Designing a minibinder against an AbiEi-domain transcriptional regulator

How does a small helical protein grip a surface that is part loop and part helix? On this target, an alphaproteobacterial transcriptional regulator with an AbiEi antitoxin domain of a type IV toxin-antitoxin system, a long loop mixes greasy side chains with exposed backbone, and the neighbouring helices set hydrophobic residues beside acidic ones. A binder has to suit both kinds of chemistry.

Target sequence: MFTDPKLGVIEGKNSGLPWDWGLTMSTPERAILEAMDELPHHESFHTLDMVFESLTTLRPRLISDLLQACQKIKVKRLFFVFADRHDHPWRKRIDPQAFNLGSGDRALIQGGKIHPRYRIMVPEEFVKPEAEHGA

Starting binder, 93 residues: SREEDRARILALFDRLEAAGDANLEDAEKSDSPVTLSDEVRDLIHEIFRLIEETIDDEGQAEFREELQRIFRKMLLRAIAAGRAEDFLRALFQ

Here is the predicted structure of the unmutated complex.
Amino acid sequence: MFTDPKLGVIEGKNSGLPWDWGLTMSTPERAILEAMDELPHHESFHTLDMVFESLTTLRPRLISDLLQACQKIKVKRLFFVFADRHDHPWRKRIDPQAFNLGSGDRALIQGGKIHPRYRIMVPEEFVKPEAEHGA
Amino acid sequence: SREEDRARILALFDRLEAAGDANLEDAEKSDSPVTLSDEVRDLIHEIFRLIEETIDDEGQAEFREELQRIFRKMLLRAIAAGRAEDFLRALFQ
């Protein structure tokens, strides 16, 4: 999925756990992109919606580097669908036009709506006007 | 048998996910920093021991990927609870 496989990967040093086995862990920035790759079958929109609601801090440089390294158009479009919906302060530091979002419509699910900006089919509530933040 | 060993490992994975959820829930309820419970720590060690003892190198890669997926699910739950940094500190640092 990423052209740099070490980007956003945590290298463990906890002596109480057997990290020598080659087990790795993603940072939050990488983890949300990996979870979007599992939509809709092995992850749900509702779960990621709750995650994004609480994602008040995100490192803009790291997520931007991950988006540049990301080879999956689906994942990048979905990231911006969720990011626009929740509109946390870090969102303003990330310009969708800086990334290759491909062209044309993408059908991800049946029975949804095509997002007007990112042109990927998502559940209807993700297409509706943004809810007011800060309420 | 091999199938019994795989089933034991998968059952331990289920227990780990549940124990991790309980660990995060307890931390939220007490409004305290997340630390690895003894149960989570013991399950991780038992999983690694059992995989090393019973699964060949090719199968170990499969279980490693599955365990990483479980840790990601736990991290996502920690993010939703506003506890991501605590969870990562407890698990890796």

All structures and outcomes here are computed, so each verdict reflects a predicted interface and no measured affinity. Each step makes its swaps in the running best, initially the starting binder, and is compared with it. Swapped residues always belong to the binder, and the residues they touch belong to the target.

1. What follows from arginine 72 to lysine and leucine 75 to phenylalanine? Arg72 touches Ala31 and forms salt bridges with Glu34 and Glu38, while Leu75 rests on Met25. Prediction: the variant comes out far behind and is dropped. Phe75 adds Pro28, but Lys72 keeps only Glu34. Lysine's compact charged tip may be unable to span the glutamates, or the new ring may crowd its neighbours.

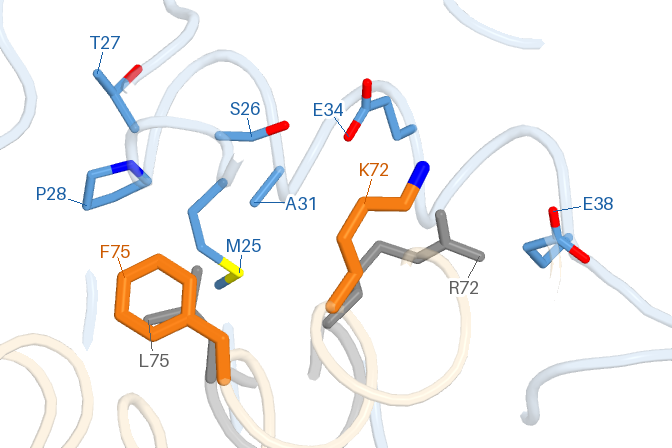
Leucine 75 to phenylalanine and arginine 72 to lysine near Met25, Pro28, Glu34 and Glu38, with old side chains gray, new ones orange and target residues blue. Dashes in these pictures mark polar contacts in a single prediction; the discussion ignores those that don't recur across predictions.

2. How do arginine 64 to tyrosine, isoleucine 79 to methionine and leucine 88 to lysine fare? Arg64 lies against Trp21 and Leu23 and hydrogen-bonds to the Trp21 backbone. Ile79 touches Pro28 and Val51, and Leu88 touches Met25 and Pro28. Prediction: the set underperforms badly in silico and is discarded. Tyr64 retains only the Trp21 packing, Met79 adds Leu55, and Lys88 trades Pro28 for Ile10. A charge among those greasy residues is a plausible cost.

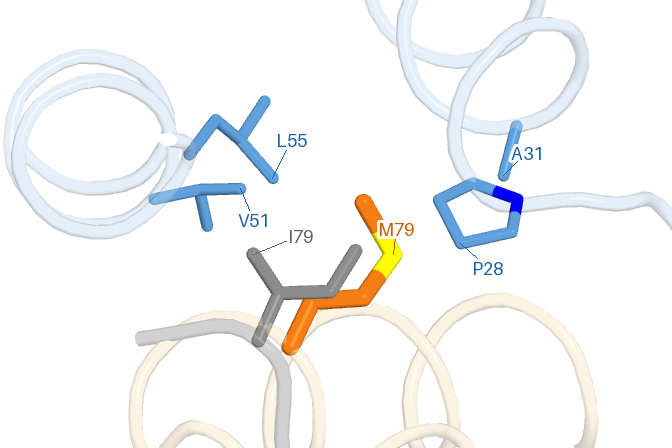
Isoleucine 79 to methionine, with Pro28, Val51 and Leu55.

3. What about arginine 41 to tyrosine, phenylalanine 48 to methionine and arginine 64 to tyrosine? Arg41 grazes Gly16, Phe48 covers Pro18, Trp21 and Leu23, and Arg64 engages Trp21 and Leu23. Prediction: about level, so the starting binder stays. Tyr41 hydrogen-bonds to Asn14 and lies on Gly16 and Leu17, Met48 exchanges Leu23 for Trp19, and Tyr64 again keeps just Trp21. Gains may offset losses, and Tyr64 looks less likely to explain step 2 alone.

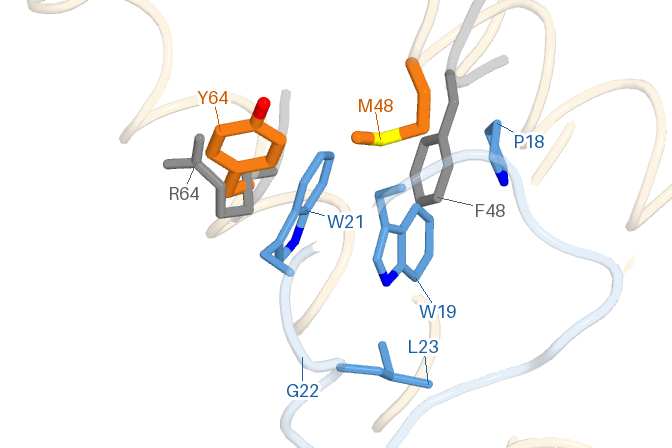
Phenylalanine 48 to methionine and arginine 64 to tyrosine, with Pro18, Trp19, Trp21 and Leu23.

4. What happens with histidine 45 to tryptophan and lysine 73 to arginine? His45 hydrogen-bonds to the backbone of Gly16, and Lys73 has no lasting partner. Prediction: the pair comes out ahead and becomes the running best. Trp45 preserves the bond and spreads over Gly16, Leu17 and Pro18, while Arg73 stays unengaged. The indole, offering both a hydrogen-bond donor and a broad face, is the likelier cause, though it is not tested alone.

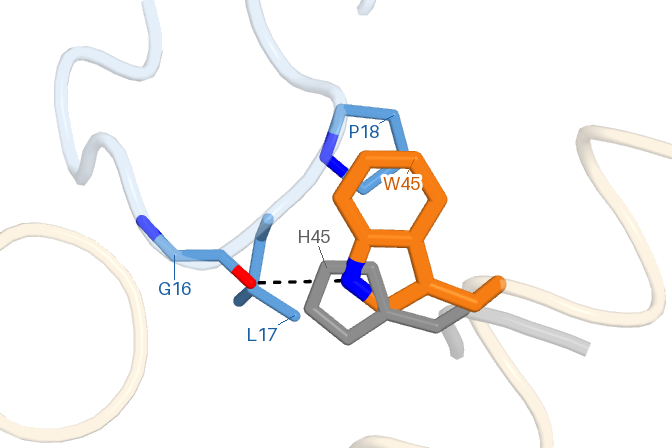
Histidine 45 to tryptophan, with Gly16, Leu17 and Pro18.

5. Where do phenylalanine 71 to leucine, phenylalanine 92 to methionine and glutamine 93 to asparagine lead? Phe71 touches Trp19, Leu23 and Met25. Phe92 touches Glu11, Gly12, Trp19 and Met25, and Gln93 brushes Asn14. Prediction: this variant outperforms the running best in silico, and all three swaps carry forward. Leu71 keeps only Leu23 and Asn93 still brushes Asn14, but Met92 adds Ile10 and a backbone-to-backbone hydrogen bond with Lys13. Slimmer side chains may let the loop settle closer, although no single swap can take the credit.

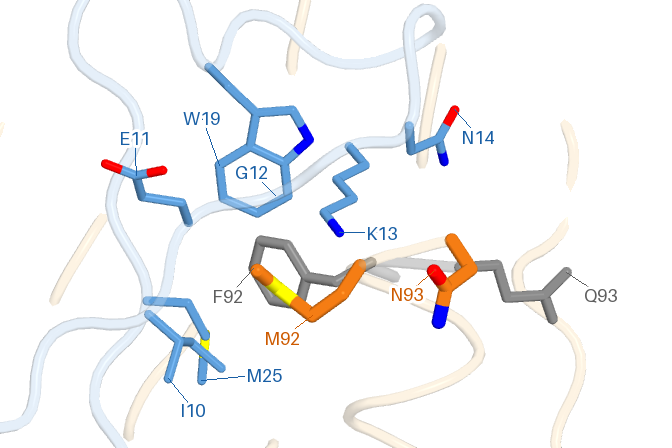
Phenylalanine 92 to methionine and glutamine 93 to asparagine, with Ile10 through Asn14, Trp19 and Met25.

6. What comes of phenylalanine 48 to arginine, arginine 64 to serine and isoleucine 79 to valine? Phe48 now covers Pro18, Trp21, Gly22 and Leu23, Arg64 only skims Trp21, and Ile79 meets Pro28, Val51 and Leu55. Prediction: far behind, and none is kept. Arg48 holds Trp21 and bonds to the Gly22 backbone but leaves Pro18 and Leu23. Ser64 makes no stable contact, and Val79 loses Val51. Thinner hydrophobic cover at both patches probably contributes.

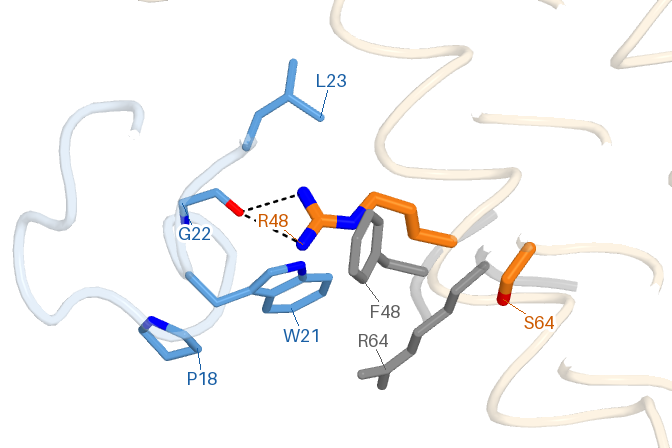
Phenylalanine 48 to arginine and arginine 64 to serine, with Pro18, Trp21, Gly22 and Leu23.

7. How does the binder respond to arginine 41 to serine, glutamine 68 to glutamate and leucine 75 to alanine? Arg41 leans on Leu17, Gln68 hydrogen-bonds to the backbone and side chain of Thr24, and Leu75 rests on Met25. Prediction: it underperforms by a wide margin, and the swaps are rejected. No reliable binding arrangement emerges, so contacts cannot explain the loss. Chemically, glutamate lacks glutamine's hydrogen-bond donor, and alanine offers Met25 little surface.

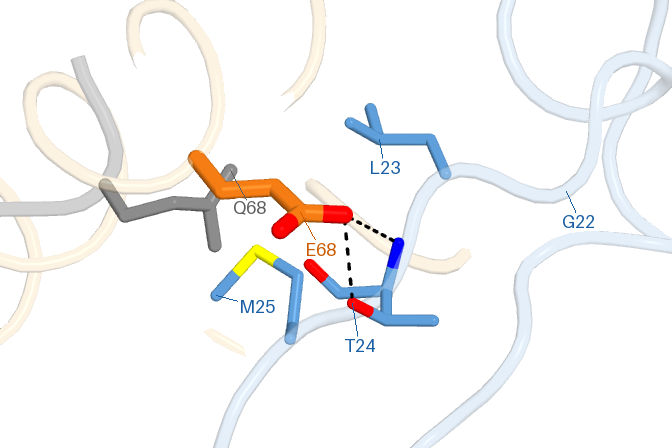
Glutamine 68 to glutamate, with Gly22, Leu23, Thr24 and Met25.

8. And phenylalanine 48 to lysine with leucine 91 to methionine? Phe48 spans Pro18, Trp21, Gly22 and Leu23, while Leu91 touches Leu17, Trp19 and Met25. Prediction: essentially a tie, leaving the running best in place. Lys48 retains Pro18 and Trp21, and Met91 only Leu17. The binder's Ile51, Glu52 and Arg64 pick up contacts with Trp21, perhaps compensating. A positive charge at 48 is therefore not enough to explain step 6.

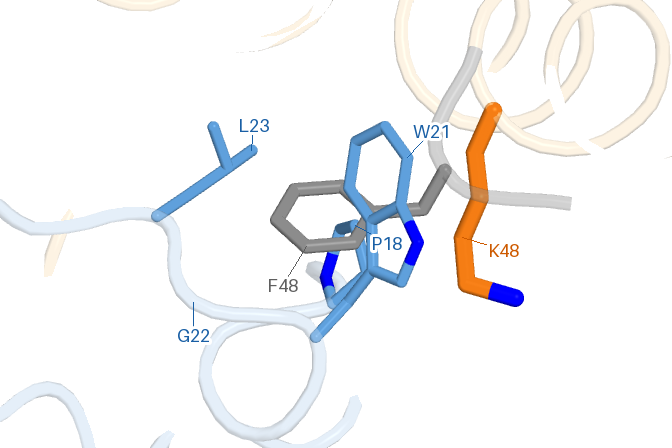
Phenylalanine 48 to lysine, with Pro18, Trp21, Gly22 and Leu23.

9. What do threonine 35 to valine and leucine 50 to valine do? Neither the binder's loop residue Thr35 nor its helical Leu50 touches the target consistently. Prediction: no real change, and neither is adopted. Both valines also stay out of contact, which presumably explains why they matter so little.

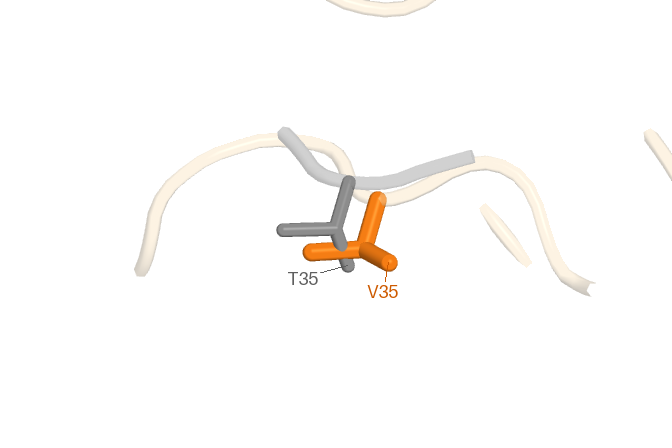
Threonine 35 to valine, with no target residue near enough to draw.

10. What results from glutamine 68 to methionine, arginine 72 to glutamate and leucine 91 to arginine? Gln68 bonds to Thr24, Arg72 pairs with Glu34 and Glu38, and Leu91 sits against Leu17, Trp19 and Met25. Prediction: the variant falls far behind and is set aside. Its placement on the target is too uncertain to read contacts from. Each swap could hurt: methionine cannot replace the amide's bonds, glutamate would face like charges, and arginine brings charge to a greasy patch.

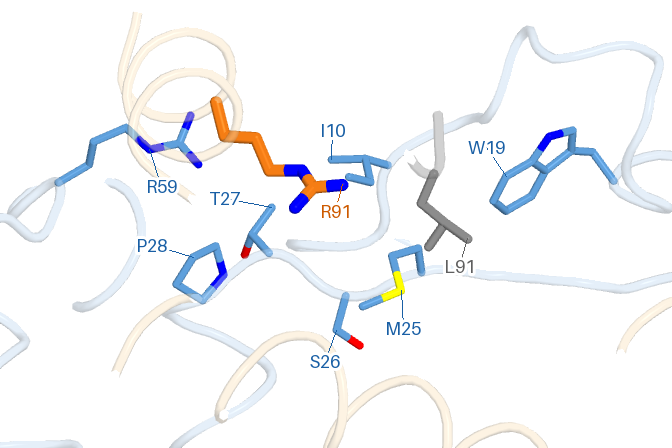
Leucine 91 to arginine, laid onto the earlier design's pose, with Ile10, Trp19, Met25 and Pro28.

11. How about arginine 41 to glutamine, arginine 64 to glutamine and leucine 76 to valine? Arg41 touches Leu17, Arg64 grazes Trp21, and Leu76 presses on Val51. Prediction: the trio heavily underperforms in silico and goes no further. Gln41 keeps Leu17, Gln64 has no steady partner, and Val76 only brushes Ala31, Leu48, Val51 and nearby residues. The binder's Arg69 also loses its packing against Glu38. Valine may be too short for this recess, and its branched shape suits helices less well.

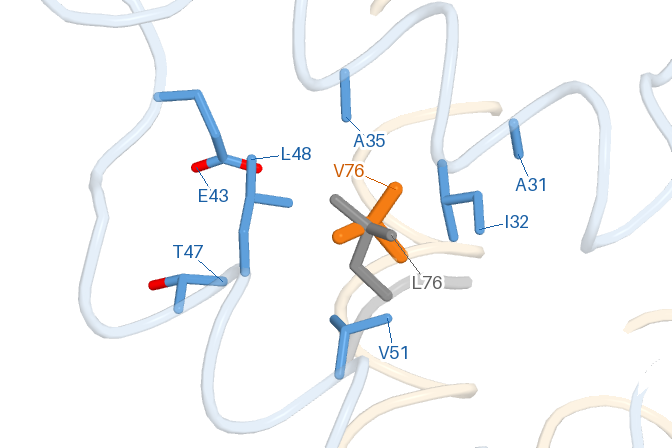
Leucine 76 to valine, with Ala31, Ala35, Leu48 and Val51.

12. What is the effect of arginine 41 to valine and methionine 92 to glutamine? Arg41 lies on Leu17. Met92 contacts Ile10, Glu11, Gly12, Trp19 and Met25, and its backbone bonds to Lys13. Prediction: the pair comes out behind and is not retained. Val41 still reaches Leu17, whereas Gln92 keeps only Ile10. Glutamine is close to methionine in size, so its polarity is the likelier problem beside Trp19 and Met25.

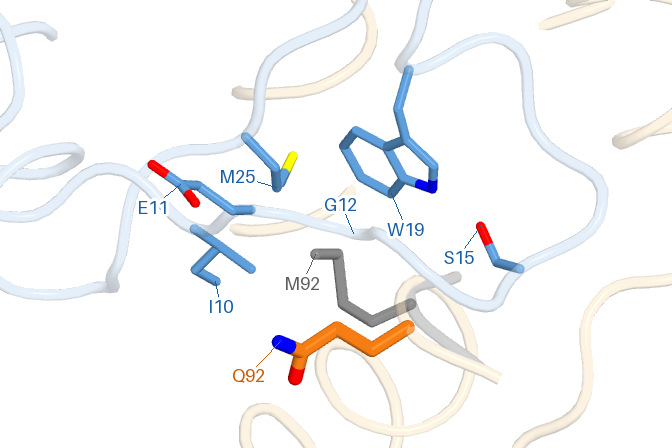
Methionine 92 to glutamine, with Ile10, Gly12, Trp19 and Met25.

13. Where do arginine 41 to lysine and leucine 91 to methionine leave the design? Arg41 touches Leu17, as does Leu91, which also meets Trp19 and Met25. Prediction: roughly even, so the running best stands. Both new residues touch Leu17, but Met91 lets go of Trp19 and Met25, as in step 8. Those particular contacts seem dispensable when a hydrophobic side chain remains.

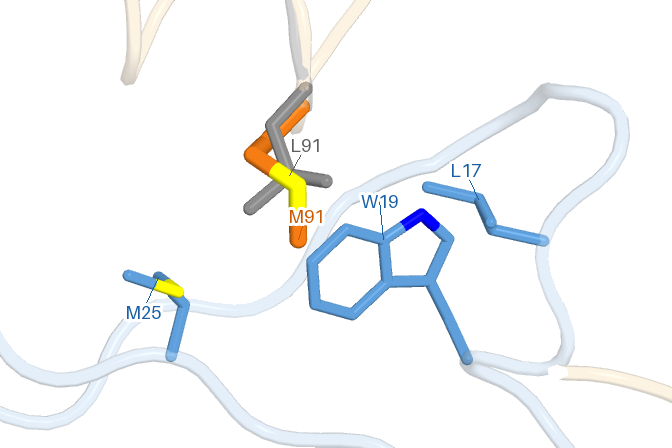
Leucine 91 to methionine, with Leu17, Trp19 and Met25.

14. What follows from leucine 76 to phenylalanine, arginine 83 to lysine and aspartate 86 to serine? Leu76 touches Val51, and the other two have no regular partners. Prediction: on a par with the running best, which is kept. Phe76 reaches Ala31, Ile32 and Ala35 as well as Val51, while Lys83 and Ser86 remain out of contact. However, the binder's Ile79 and Ala80 lose Val51, and its Arg72 loses the Glu38 salt bridge. The ring apparently fits at its neighbours' expense.

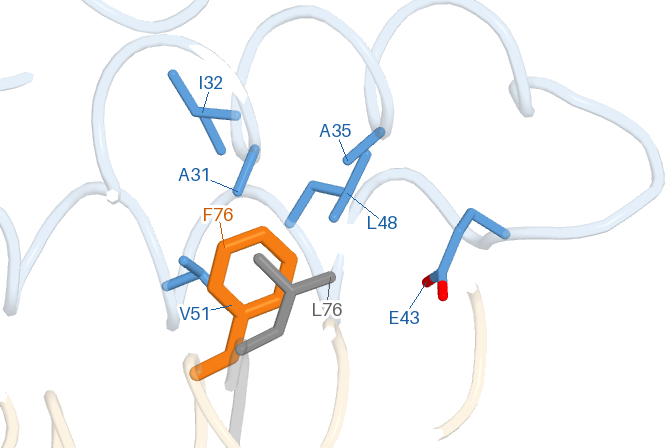
Leucine 76 to phenylalanine, with Ala31, Ile32, Ala35 and Val51.

15. How do leucine 71 to tyrosine, leucine 75 to arginine and leucine 88 to glutamate perform? Leu71 touches Leu23, Leu75 touches Met25, and Leu88 meets Ile10, Met25 and Pro28. Prediction: they come out far behind and are abandoned. All three new side chains touch Met25, and Arg75 bonds to the Ser26 backbone, but their positions lose Leu23, Ile10 and Pro28. The binder's Trp45 also leaves Gly16. Burying polar and charged groups around a methionine probably costs more than the new bond repays.

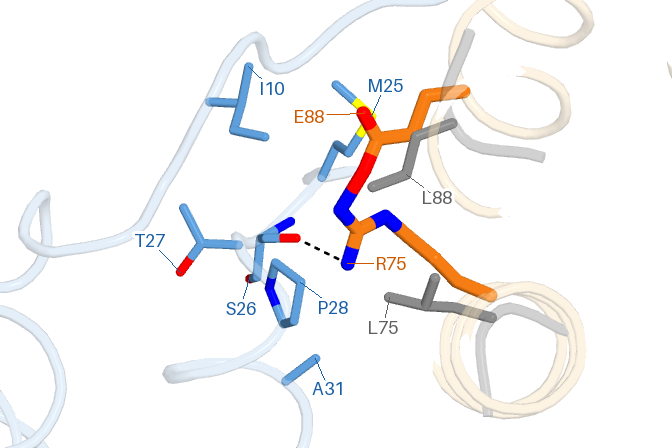
Leucine 75 to arginine and leucine 88 to glutamate, with Ile10, Met25, Ser26 and Pro28.

16. What happens with arginine 72 to asparagine and leucine 88 to phenylalanine? Arg72 touches Ala31 and pairs with Glu34 and Glu38, while Leu88 contacts Ile10, Met25 and Pro28. Prediction: the variant underperforms severely in silico and is dropped. Asn72 hydrogen-bonds to Ser26 and Glu34 but cannot form salt bridges, and the binder's Arg69 loses its bridge to Glu38. Phe88 keeps only Ileu10. Lost charge pairing and a poorly fitting ring could both contribute.

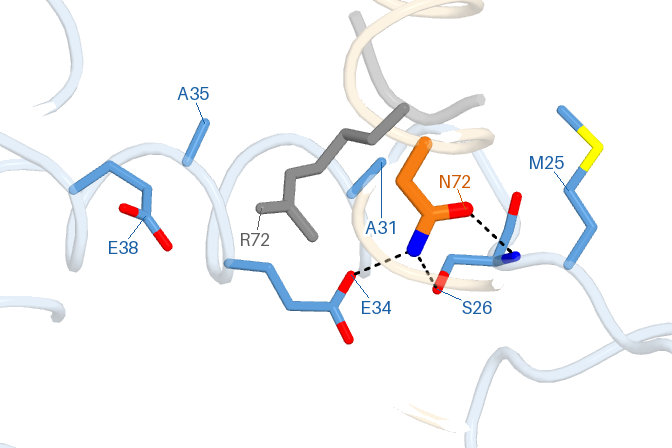
Arginine 72 to asparagine, with Ser26, Ala31, Glu34 and Glu38.

17. What comes of glutamine 68 to isoleucine and isoleucine 79 to serine? Gln68 bonds to Thr24, and Ile79 lies against Pro28, Val51 and Leu55. Prediction: far behind, so the running best remains. Ile68 finds no lasting partner and Ser79 touches only Pro28, although the binder's Arg73 gains a salt bridge with Glu43. Each swap seems to bring the opposite chemistry to what its patch offers.

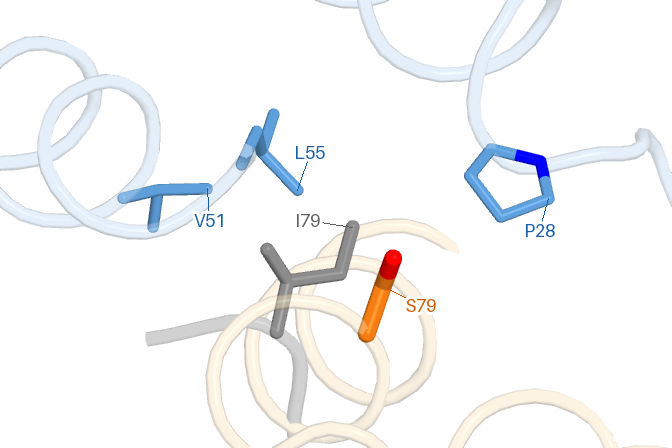
Isoleucine 79 to serine, with Pro28, Val51 and Leu55.

The best design overall comes from step 5 and carries Trp45, Leu71, Arg73, Met92 and Asn93. It comes out ahead of the starting binder in the prediction, with a confidently modelled interface.

Final binder: SREEDRARILALFDRLEAAGDANLEDAEKSDSPVTLSDEVRDLIWEIFRLIEETIDDEGQAEFREELQRILRRMLLRAIAAGRAEDFLRALMN

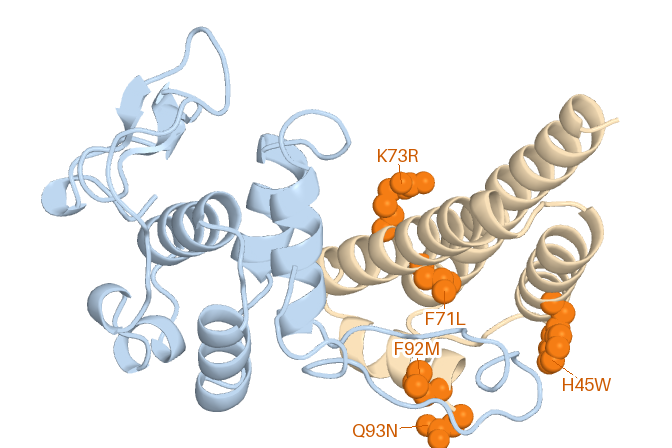
The whole final complex, with the target pale blue, the binder pale orange and side chains that differ from the start as orange spheres.

What, then, does this target want? Along its loop, the predictions favor tryptophan at binder position 45, bonding to Gly16 while covering Leu17 and Pro18, and a flexible hydrophobic methionine at 92 beside Trp19 and Met25. They favor leucines at binder positions 71, 75 and 88 around the target's Leu23, Met25 and Pro28, and substantial hydrophobic side chains at 76 and 79 against Val51. The favored polar anchors are the binder's Gln68, bonding to Thr24, and Arg72, pairing with Glu34 and Glu38, supported by Arg69. Binder positions 41, 48 and 91 accept some variation.

The predictions argue against charges around the target's Met25, a polar residue at binder position 92, smaller side chains at 76 or 79, and replacing Gln68 or Arg72. Because the swaps come in groups, each of these preferences is an inference from the pattern across steps.